Engineer: The target is riboflavin kinase from unclassified Candidatus Bathyarchaeota: MFHYFGEGTLPETLVIKGKVFSGSGEGAKYVKLPWVKKQIAAKCGFTPYPGTLNVRLVEKNFVLKDLAKKVKAVEISSKEGFCRGVCFRAIFKDSTECVIVLPEITGYPDNIVEIVAPVNLREKFGLKDGETVEVKIVLE

The starting antibody Fv, with its heavy (HC) and light (LC) chains each numbered sequentially, is: VH: EVQLVESGGGLVQPGGSLRLSCSASGFDDDDDDLHWVRQVPGKGLVWISFTDVAGGSTAYADSVRGRFIISRDNAKNTLYLEMNNLRGEDTAVYYCAREEGALRDWGQGTLVTVSS VL: DIQLTQSPDSLAVSLGERATINCKSSQSLLSGWLGAELLNWYQQRPGQPPRLLIHWAKNRASGVPDRFSGSGFGTDFTLTITSLQAEDVAIYYCQQSKGERLTFGQGTKLEIK

Predicted structure:
Amino acid sequence: MFHYFGEGTLPETLVIKGKVFSGSGEGAKYVKLPWVKKQIAAKCGFTPYPGTLNVRLVEKNFVLKDLAKKVKAVEISSKEGFCRGVCFRAIFKDSTECVIVLPEITGYPDNIVEIVAPVNLREKFGLKDGETVEVKIVLE
Amino acid sequence: EVQLVESGGGLVQPGGSLRLSCSASGFDDDDDDLHWVRQVPGKGLVWISFTDVAGGSTAYADSVRGRFIISRDNAKNTLYLEMNNLRGEDTAVYYCAREEGALRDWGQGTLVTVSS
Amino acid sequence: DIQLTQSPDSLAVSLGERATINCKSSQSLLSGWLGAELLNWYQQRPGQPPRLLIHWAKNRASGVPDRFSGSGFGTDFTLTITSLQAEDVAIYYCQQSKGERLTFGQGTKLEIK
């Protein structure tokens, strides 16, 4: 089960900001794959809502793939013929445990993060395209 | 070992209603979006609708939106299609199918005939 | 909706020969997110439900003989059946999963000459 440490021992985090936008829906197709769903549940501690929240980063100096060099990402193994991915544990708006999913493909944009959570984040927080949001990446 | 069995087809008059069932077994509840696909005799396959495991996410083809209602009862491992205001063009064999990367498992189909 | 057009509508091929079926999509089926072409192939023998042959353009489903193969990129896809056998008499359909709503090609009827 993924959760915070107690109130006096919060994990080290990195805060990033970005603007919500509407993607192609293809992240949802990835999360729906049975072996992806099962691995997120087993490795990250929650059953994912079958969708992603797409966020375009406002920070010019942050590169998500460089983060994998500093922290141990959770690996999502592939089934033959399908892509692999990695997940970074995160907290959305200081309340909802989630993961940032990064597919292992050449040319994936450096300034986009896709967030997977146990709930529909747009509905839970009433998010609209263009709205700025904060995500805290857990550094461990 | 996955089995999908449709039932509830039959002859119905235009404007009538019919409820199809699909009994499912042999797979984990966590794995599956379930779909309805129909086929007019002698014609091609046409996708109708799907629902996810929780029943909270659904979609419909334009030709049936507002008239057909997909639902599932996971305790009974059963997928349903409520068909209302039936028309002649709804005459078809109706298949249920389980998605696992693609439509991997299919039932045998049940025939719905809409005729006076 | 994404339209899929198969060619030919029907073909007759001698036992042991090669059959080639094409599927053209009205738009690219490439998922940059998934790194894959979201195009599937199904076989439907007379009187039977469809059976999955190929998922995501090139990946044979379990239990499908290796004489079936899929290829293609973007908008143009091909199903190839080598060493044709009598049990391969069927209608073959392509189907896309890129759009919100699934669509099928119109089907290609394969017969033994």

Analyst: Nothing here is measured; all structures and effects on binding are a model's predictions.

Engineer: Tell me whether changing LC lysine 98 to glutamine gains or loses affinity for the target.

Analyst: It is predicted to lose affinity. LC Lys98, in CDR-L3, rests against the target's Glu26 and forms a salt bridge with it. Glutamine has no charge to offer that acid, which may explain the loss, though the variant cannot be placed reliably. The starting design remains the incumbent.

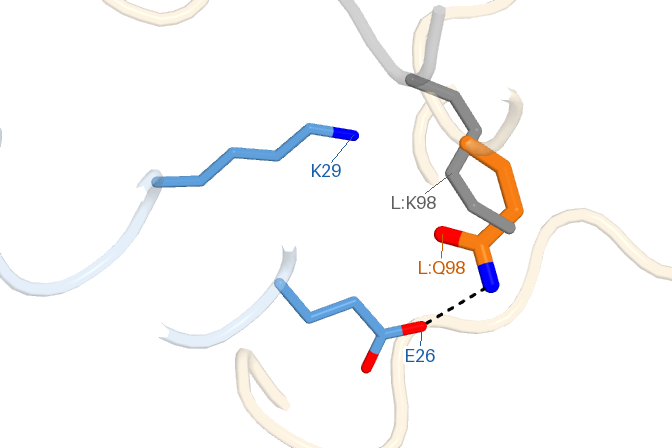
LC lysine 98 to glutamine, with the old side chain gray, the new one orange, and target Glu26 and Lys29 blue. The close-ups each come from a single predicted structure, whose polar contacts are dashed; only those that persist from model to model count as bonds in the text.

Engineer: Could LC leucine 34 to alanine, with LC asparagine 59 to histidine, give a tighter hold?

Analyst: No, the predicted hold is looser. LC Leu34, in CDR-L1, lies against target Lys29, Tyr30 and Cys83, while LC Asn59, in CDR-L2, only grazes target Glu80 and Gly81. Alanine probably gives up useful hydrophobic contact, but no dependable pose emerges, and either substitution could be responsible.

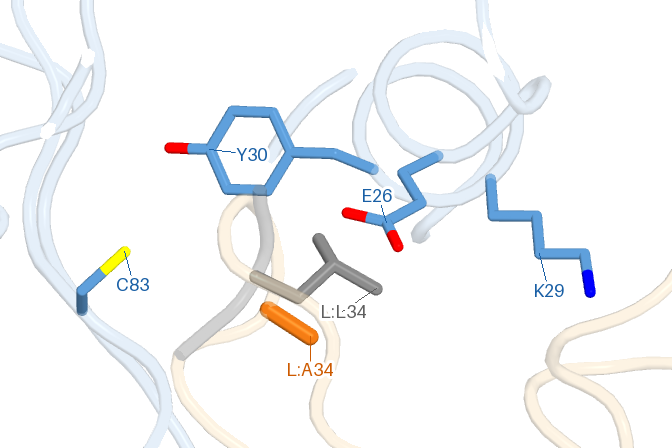
LC leucine 34 to alanine, with target Glu26, Lys29, Tyr30 and Cys83.

Engineer: Relative to the incumbent, would LC tryptophan 33 to isoleucine be expected to raise or lower binding?

Analyst: Lower it, the model suggests. This CDR-L1 tryptophan nestles among target Glu26, Gly27, Tyr30, Val101 and Pro103, and hydrogen bonds to target Glu114. The new arrangement is uncertain, but isoleucine has neither the broad ring nor its NH donor, so it presumably fills the site poorly.

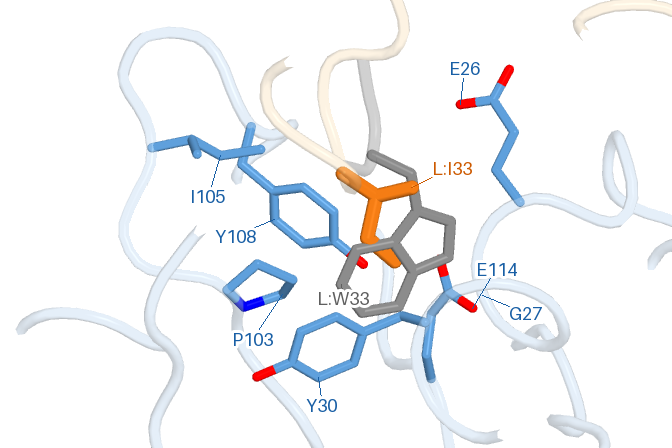
LC tryptophan 33 to isoleucine, with target residues including Tyr30, Pro103 and Glu114.

Engineer: Does HC aspartate 30 to proline, with LC glycine 35 to proline, gain or lose affinity?

Analyst: It loses predicted affinity. HC Asp30, in CDR-H1, has no lasting contact, and LC Gly35, in CDR-L1, just brushes target Ile105. With the variant's pose unresolved, contacts explain little. Proline restricts the backbone and might distort either loop.

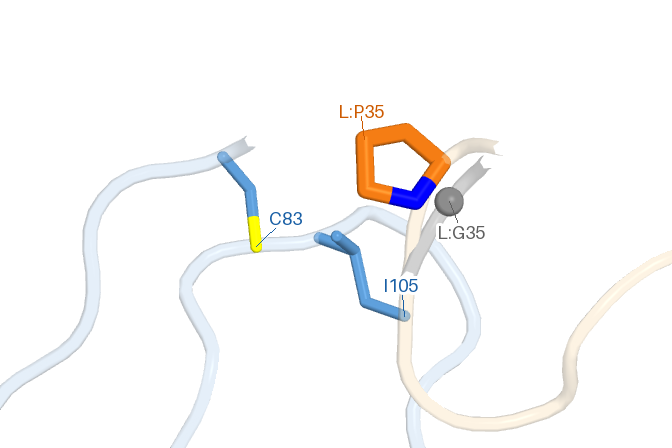
LC glycine 35 to proline, with target Cys83 and Ile105.

Engineer: Could HC aspartate 31 to glutamate, with LC leucine 34 to proline, tighten the hold?

Analyst: No, the modelled hold loosens. HC Asp31, in CDR-H1, scarcely reaches target Lys37, and glutamate keeps its charge. Proline removes the leucine lying against target Lys29, Tyr30 and Cys83 and may bend CDR-L1. That seems the likelier cause, although there is no trustworthy pose to check.

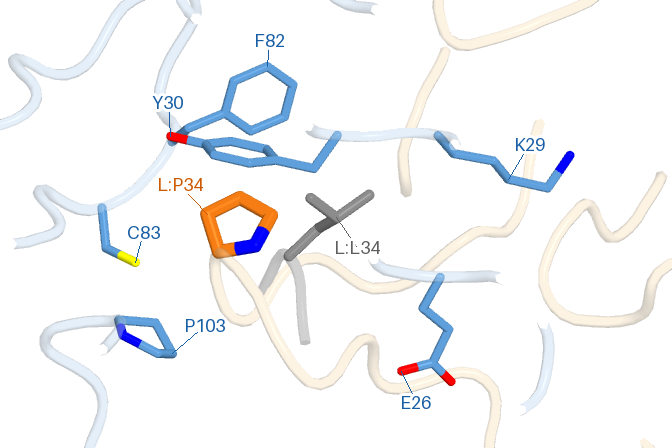
LC leucine 34 to proline, with target residues including Lys29, Tyr30 and Cys83.

Engineer: Would LC glutamate 100 to arginine be expected to raise or lower binding?

Analyst: Raise it, and by a large predicted margin. LC Glu100, in CDR-L3, has no stable contact, and the arginine only skims target Gly23 and Ser24. However, the binder shifts, bringing HC Asp31 and HC Val53 against target Pro50, and HC Ala54 against target Tyr49. The charge reversal may favor an orientation that engages the heavy chain better, since the arginine's own contacts hardly explain the gain. This design becomes the incumbent.

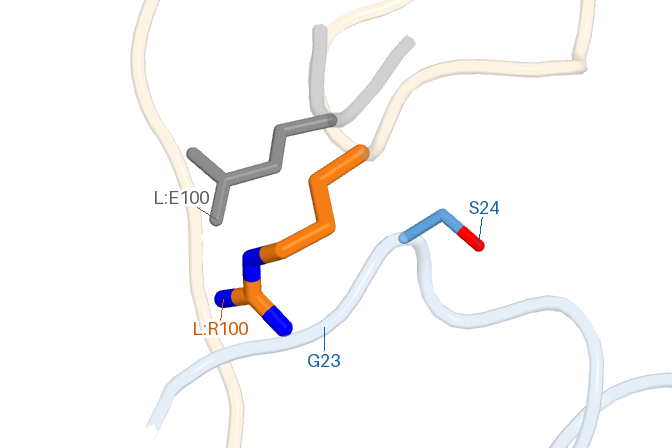
LC glutamate 100 to arginine, with the old binder laid onto the new pose beside target Gly23 and Ser24.

Engineer: Tell me whether HC glutamate 99 to tyrosine, with LC leucine 34 to isoleucine, gains or loses affinity.

Analyst: It loses a great deal of predicted affinity. In the incumbent, HC Glu99 of CDR-H3 forms a salt bridge with target Lys29, and LC Leu34 fits against target Lys29, Tyr30 and Phe82. Tyrosine removes the charge, while isoleucine branches closer to the backbone. Both could disturb the fit around that lysine, but the model finds no convincing placement.

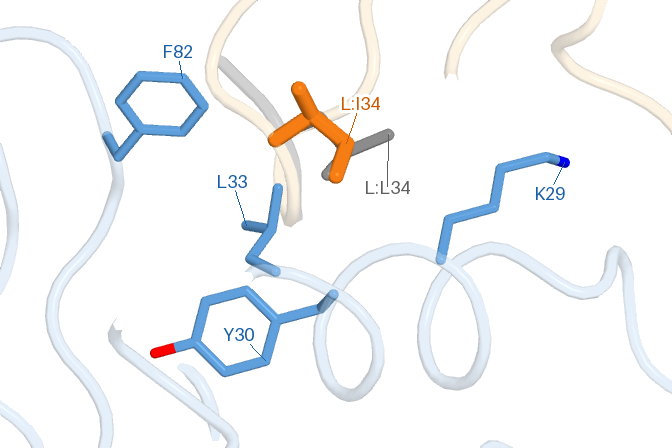
LC leucine 34 to isoleucine, with target Lys29, Tyr30, Leu33 and Phe82.

Engineer: Could HC valine 53 to isoleucine, with LC glycine 99 to serine, give a tighter hold?

Analyst: Yes, a tighter hold is predicted. In CDR-H2, HC Val53 leans on target Pro50, whereas the longer isoleucine meets target Tyr49. LC position 99, in CDR-L3, grazes target Ser24 either way. Elsewhere, target Asn120 gains a hydrogen bond from HC Asp52 and contact with HC Ala54, and LC Arg100 makes a backbone-to-backbone hydrogen bond with target Ser24.

These gains apparently outweigh losing the LC Lys98 salt bridge and the contact of LC Leu38 with target Lys29. Neither substitution can be credited alone, and both carry forward.

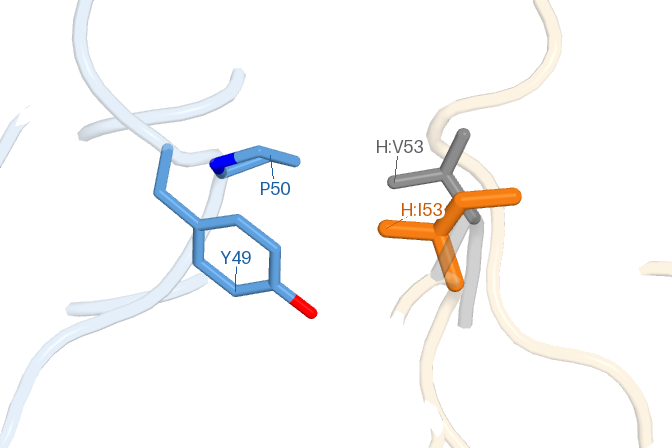
HC valine 53 to isoleucine, with target Tyr49 and Pro50.

Engineer: Would HC aspartate 52 to tryptophan, with LC glycine 35 to tryptophan, raise or lower binding?

Analyst: Lower it sharply, by the prediction. HC Asp52, in CDR-H2, hydrogen bonds to target Tyr49 and Asn120. Tryptophan instead lies against target Lys32, Tyr49 and Pro50, while HC Ile53 and HC Ala54 lose contacts. LC Trp35 reaches target Phe82 and Cys83, where glycine only brushed target Gly81. The added bulk seems a poor trade for a close polar fit.

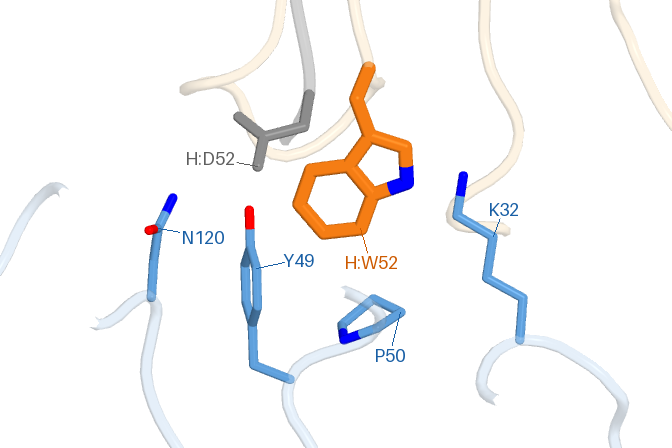
HC aspartate 52 to tryptophan, with target Lys32, Tyr49, Pro50 and Asn120.

Engineer: Does HC glycine 56 to isoleucine, with LC glycine 35 to phenylalanine, gain or lose affinity?

Analyst: Computed affinity falls steeply. Both glycines make only glancing contact, whereas HC Ile56, in CDR-H2, presses on target Glu123, and LC Phe35 on target Gly81 and Phe82. Yet HC Asp52 loses its bond to target Asn120, and HC Ala54 loses both its contact there and its backbone bond to target Tyr49. Either larger side chain may push CDR-H2 out of place.

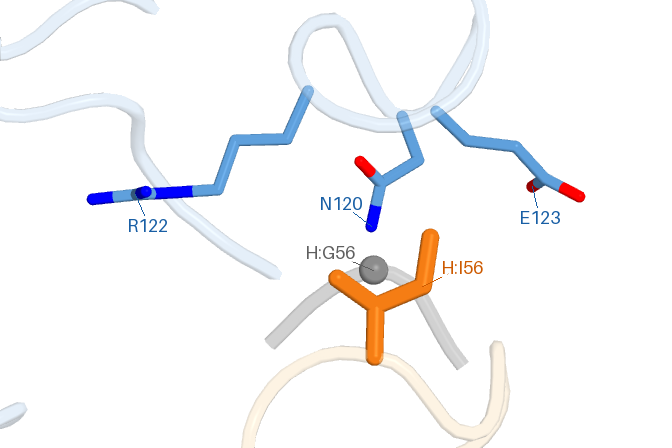
HC glycine 56 to isoleucine, with target Asn120, Arg122 and Glu123.

Engineer: Could HC aspartate 33 to isoleucine tighten the hold?

Analyst: No, a looser hold is expected. This CDR-H1 aspartate forms a salt bridge with target Lys32, while isoleucine finds no steady partner. HC Asp31 also loses a salt bridge with target Lys37, and HC Ala54 leaves target Tyr49. Although LC Lys98 regains its bridge, the acid appears important for anchoring the heavy chain.

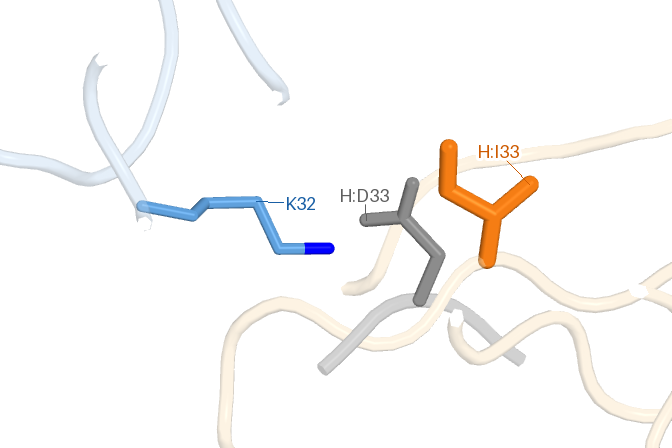
HC aspartate 33 to isoleucine, with target Lys32.

Engineer: Would LC glycine 32 to tyrosine, with LC glycine 35 to isoleucine, raise or lower binding?

Analyst: Lower it greatly, the model predicts. Faint CDR-L1 contacts become fuller ones, with LC Tyr32 on target Ile105 and Gly107, and LC Ile35 on target Phe82 and Cys83. LC Trp33 and LC Lys98 gain interactions too. But CDR-H2 loses hydrogen bonds to target Tyr49 and Asn120, and HC Ile53 leaves that tyrosine. Enlarging one loop may pry another away.

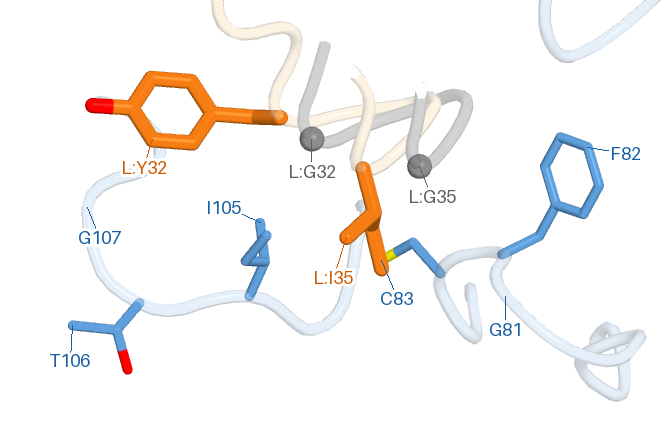
LC glycine 32 to tyrosine and LC glycine 35 to isoleucine, with target residues including Phe82, Cys83, Ile105 and Gly107.

Engineer: Tell me whether LC serine 31 to glycine, with LC lysine 98 to isoleucine, gains or loses affinity.

Analyst: It is predicted to lose heavily. Both original residues meet target Glu26: LC Ser31, in CDR-L1, hydrogen bonds to it, and LC Lys98 lies alongside. The new pose is unreliable, but removing a hydroxyl and a positive charge plausibly leaves that acid poorly partnered.

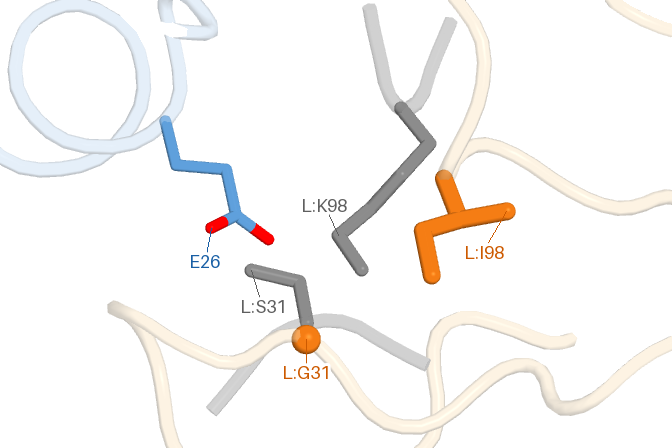
LC serine 31 to glycine and LC lysine 98 to isoleucine, with target Glu26.

Engineer: Could HC alanine 54 to serine, with LC serine 97 to glutamate, give a tighter hold?

Analyst: Yes, the computed hold is tighter. HC Ser54 keeps alanine's contacts in CDR-H2, and its small hydroxyl adds hydrogen bonds to target Tyr49, Asn120 and Glu123. HC Ser57 also gains a bond to target Asn120. In CDR-L3, LC Ser97 hardly reaches target Lys29, whereas the longer glutamate lies against it and forms a salt bridge. Either or both could account for the gain, and both enter the incumbent.

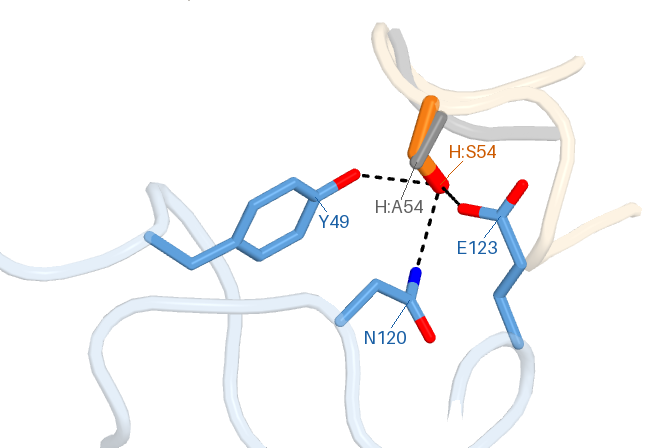
HC alanine 54 to serine, with target Tyr49, Asn120 and Glu123.

Engineer: Would LC glutamate 97 to valine, with LC serine 99 to alanine, raise or lower binding?

Analyst: Lower it, by a wide predicted margin. Valine gives up the salt bridge and only grazes target Lys29, while LC position 99 still brushes target Ser24. HC Ser54 loses its backbone bond to target Tyr49, HC Ser57 its bond to target Asn120, and LC Trp33 its backbone bond to target Cys83. The missing charge is the likelier cause, though it is not tested alone.

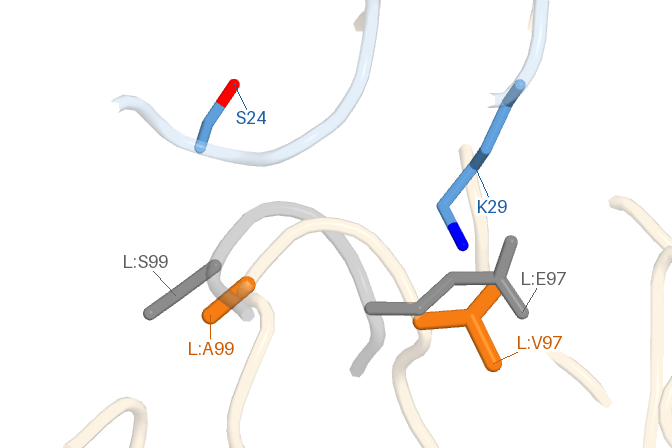
LC glutamate 97 to valine and LC serine 99 to alanine, with target Ser24 and Lys29.

Engineer: Which design is best overall?

Analyst: The one carrying HC Ile53, HC Ser54, LC Glu97, LC Ser99 and LC Arg100, predicted to bind far better than the start: VH: EVQLVESGGGLVQPGGSLRLSCSASGFDDDDDDLHWVRQVPGKGLVWISFTDISGGSTAYADSVRGRFIISRDNAKNTLYLEMNNLRGEDTAVYYCAREEGALRDWGQGTLVTVSS VL: DIQLTQSPDSLAVSLGERATINCKSSQSLLSGWLGAELLNWYQQRPGQPPRLLIHWAKNRASGVPDRFSGSGFGTDFTLTITSLQAEDVAIYYCQQEKSRRLTFGQGTKLEIK

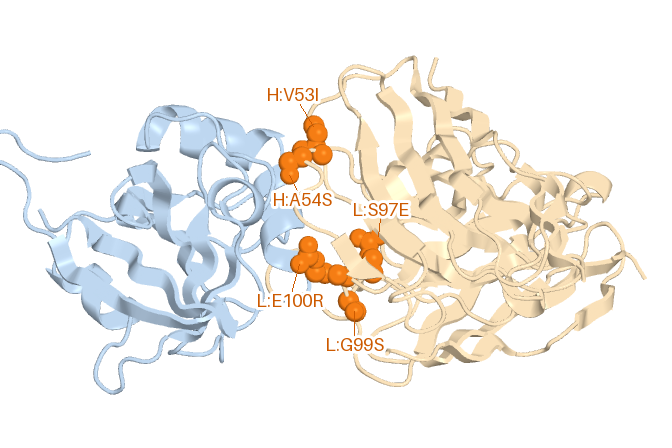
The whole final complex, with the target pale blue, the binder pale orange, and side chains that differ from the start as orange spheres.

Engineer: What does this target want from a binder?

Analyst: The predictions favor acids facing the target's helical lysines: HC Glu99 and LC Glu97 for Lys29, HC Asp33 for Lys32, and HC Asp31 for Lys37. Target Glu26 suits the hydroxyl of LC Ser31 and the positive LC Lys98. Hydrophobic contact comes from the broad ring of LC Trp33 and from LC Leu34 around target Tyr30, with LC Trp56 on target Phe82. Arginine beats glutamate at LC position 100, apparently through orientation. Around target Tyr49 and Asn120, the model prefers compact hydrogen bonders, HC Asp52, HC Ser54 and HC Ser57, beside the hydrophobic HC Ile53.

The predictions disfavor removing those charges or shrinking LC Trp33. On the evidence of paired substitutions only, they also disfavor replacing LC Leu34, adding loop prolines, and putting bulk at LC positions 32 and 35 or HC positions 52 and 56, where new contacts come with the loss of CDR-H2 hydrogen bonds.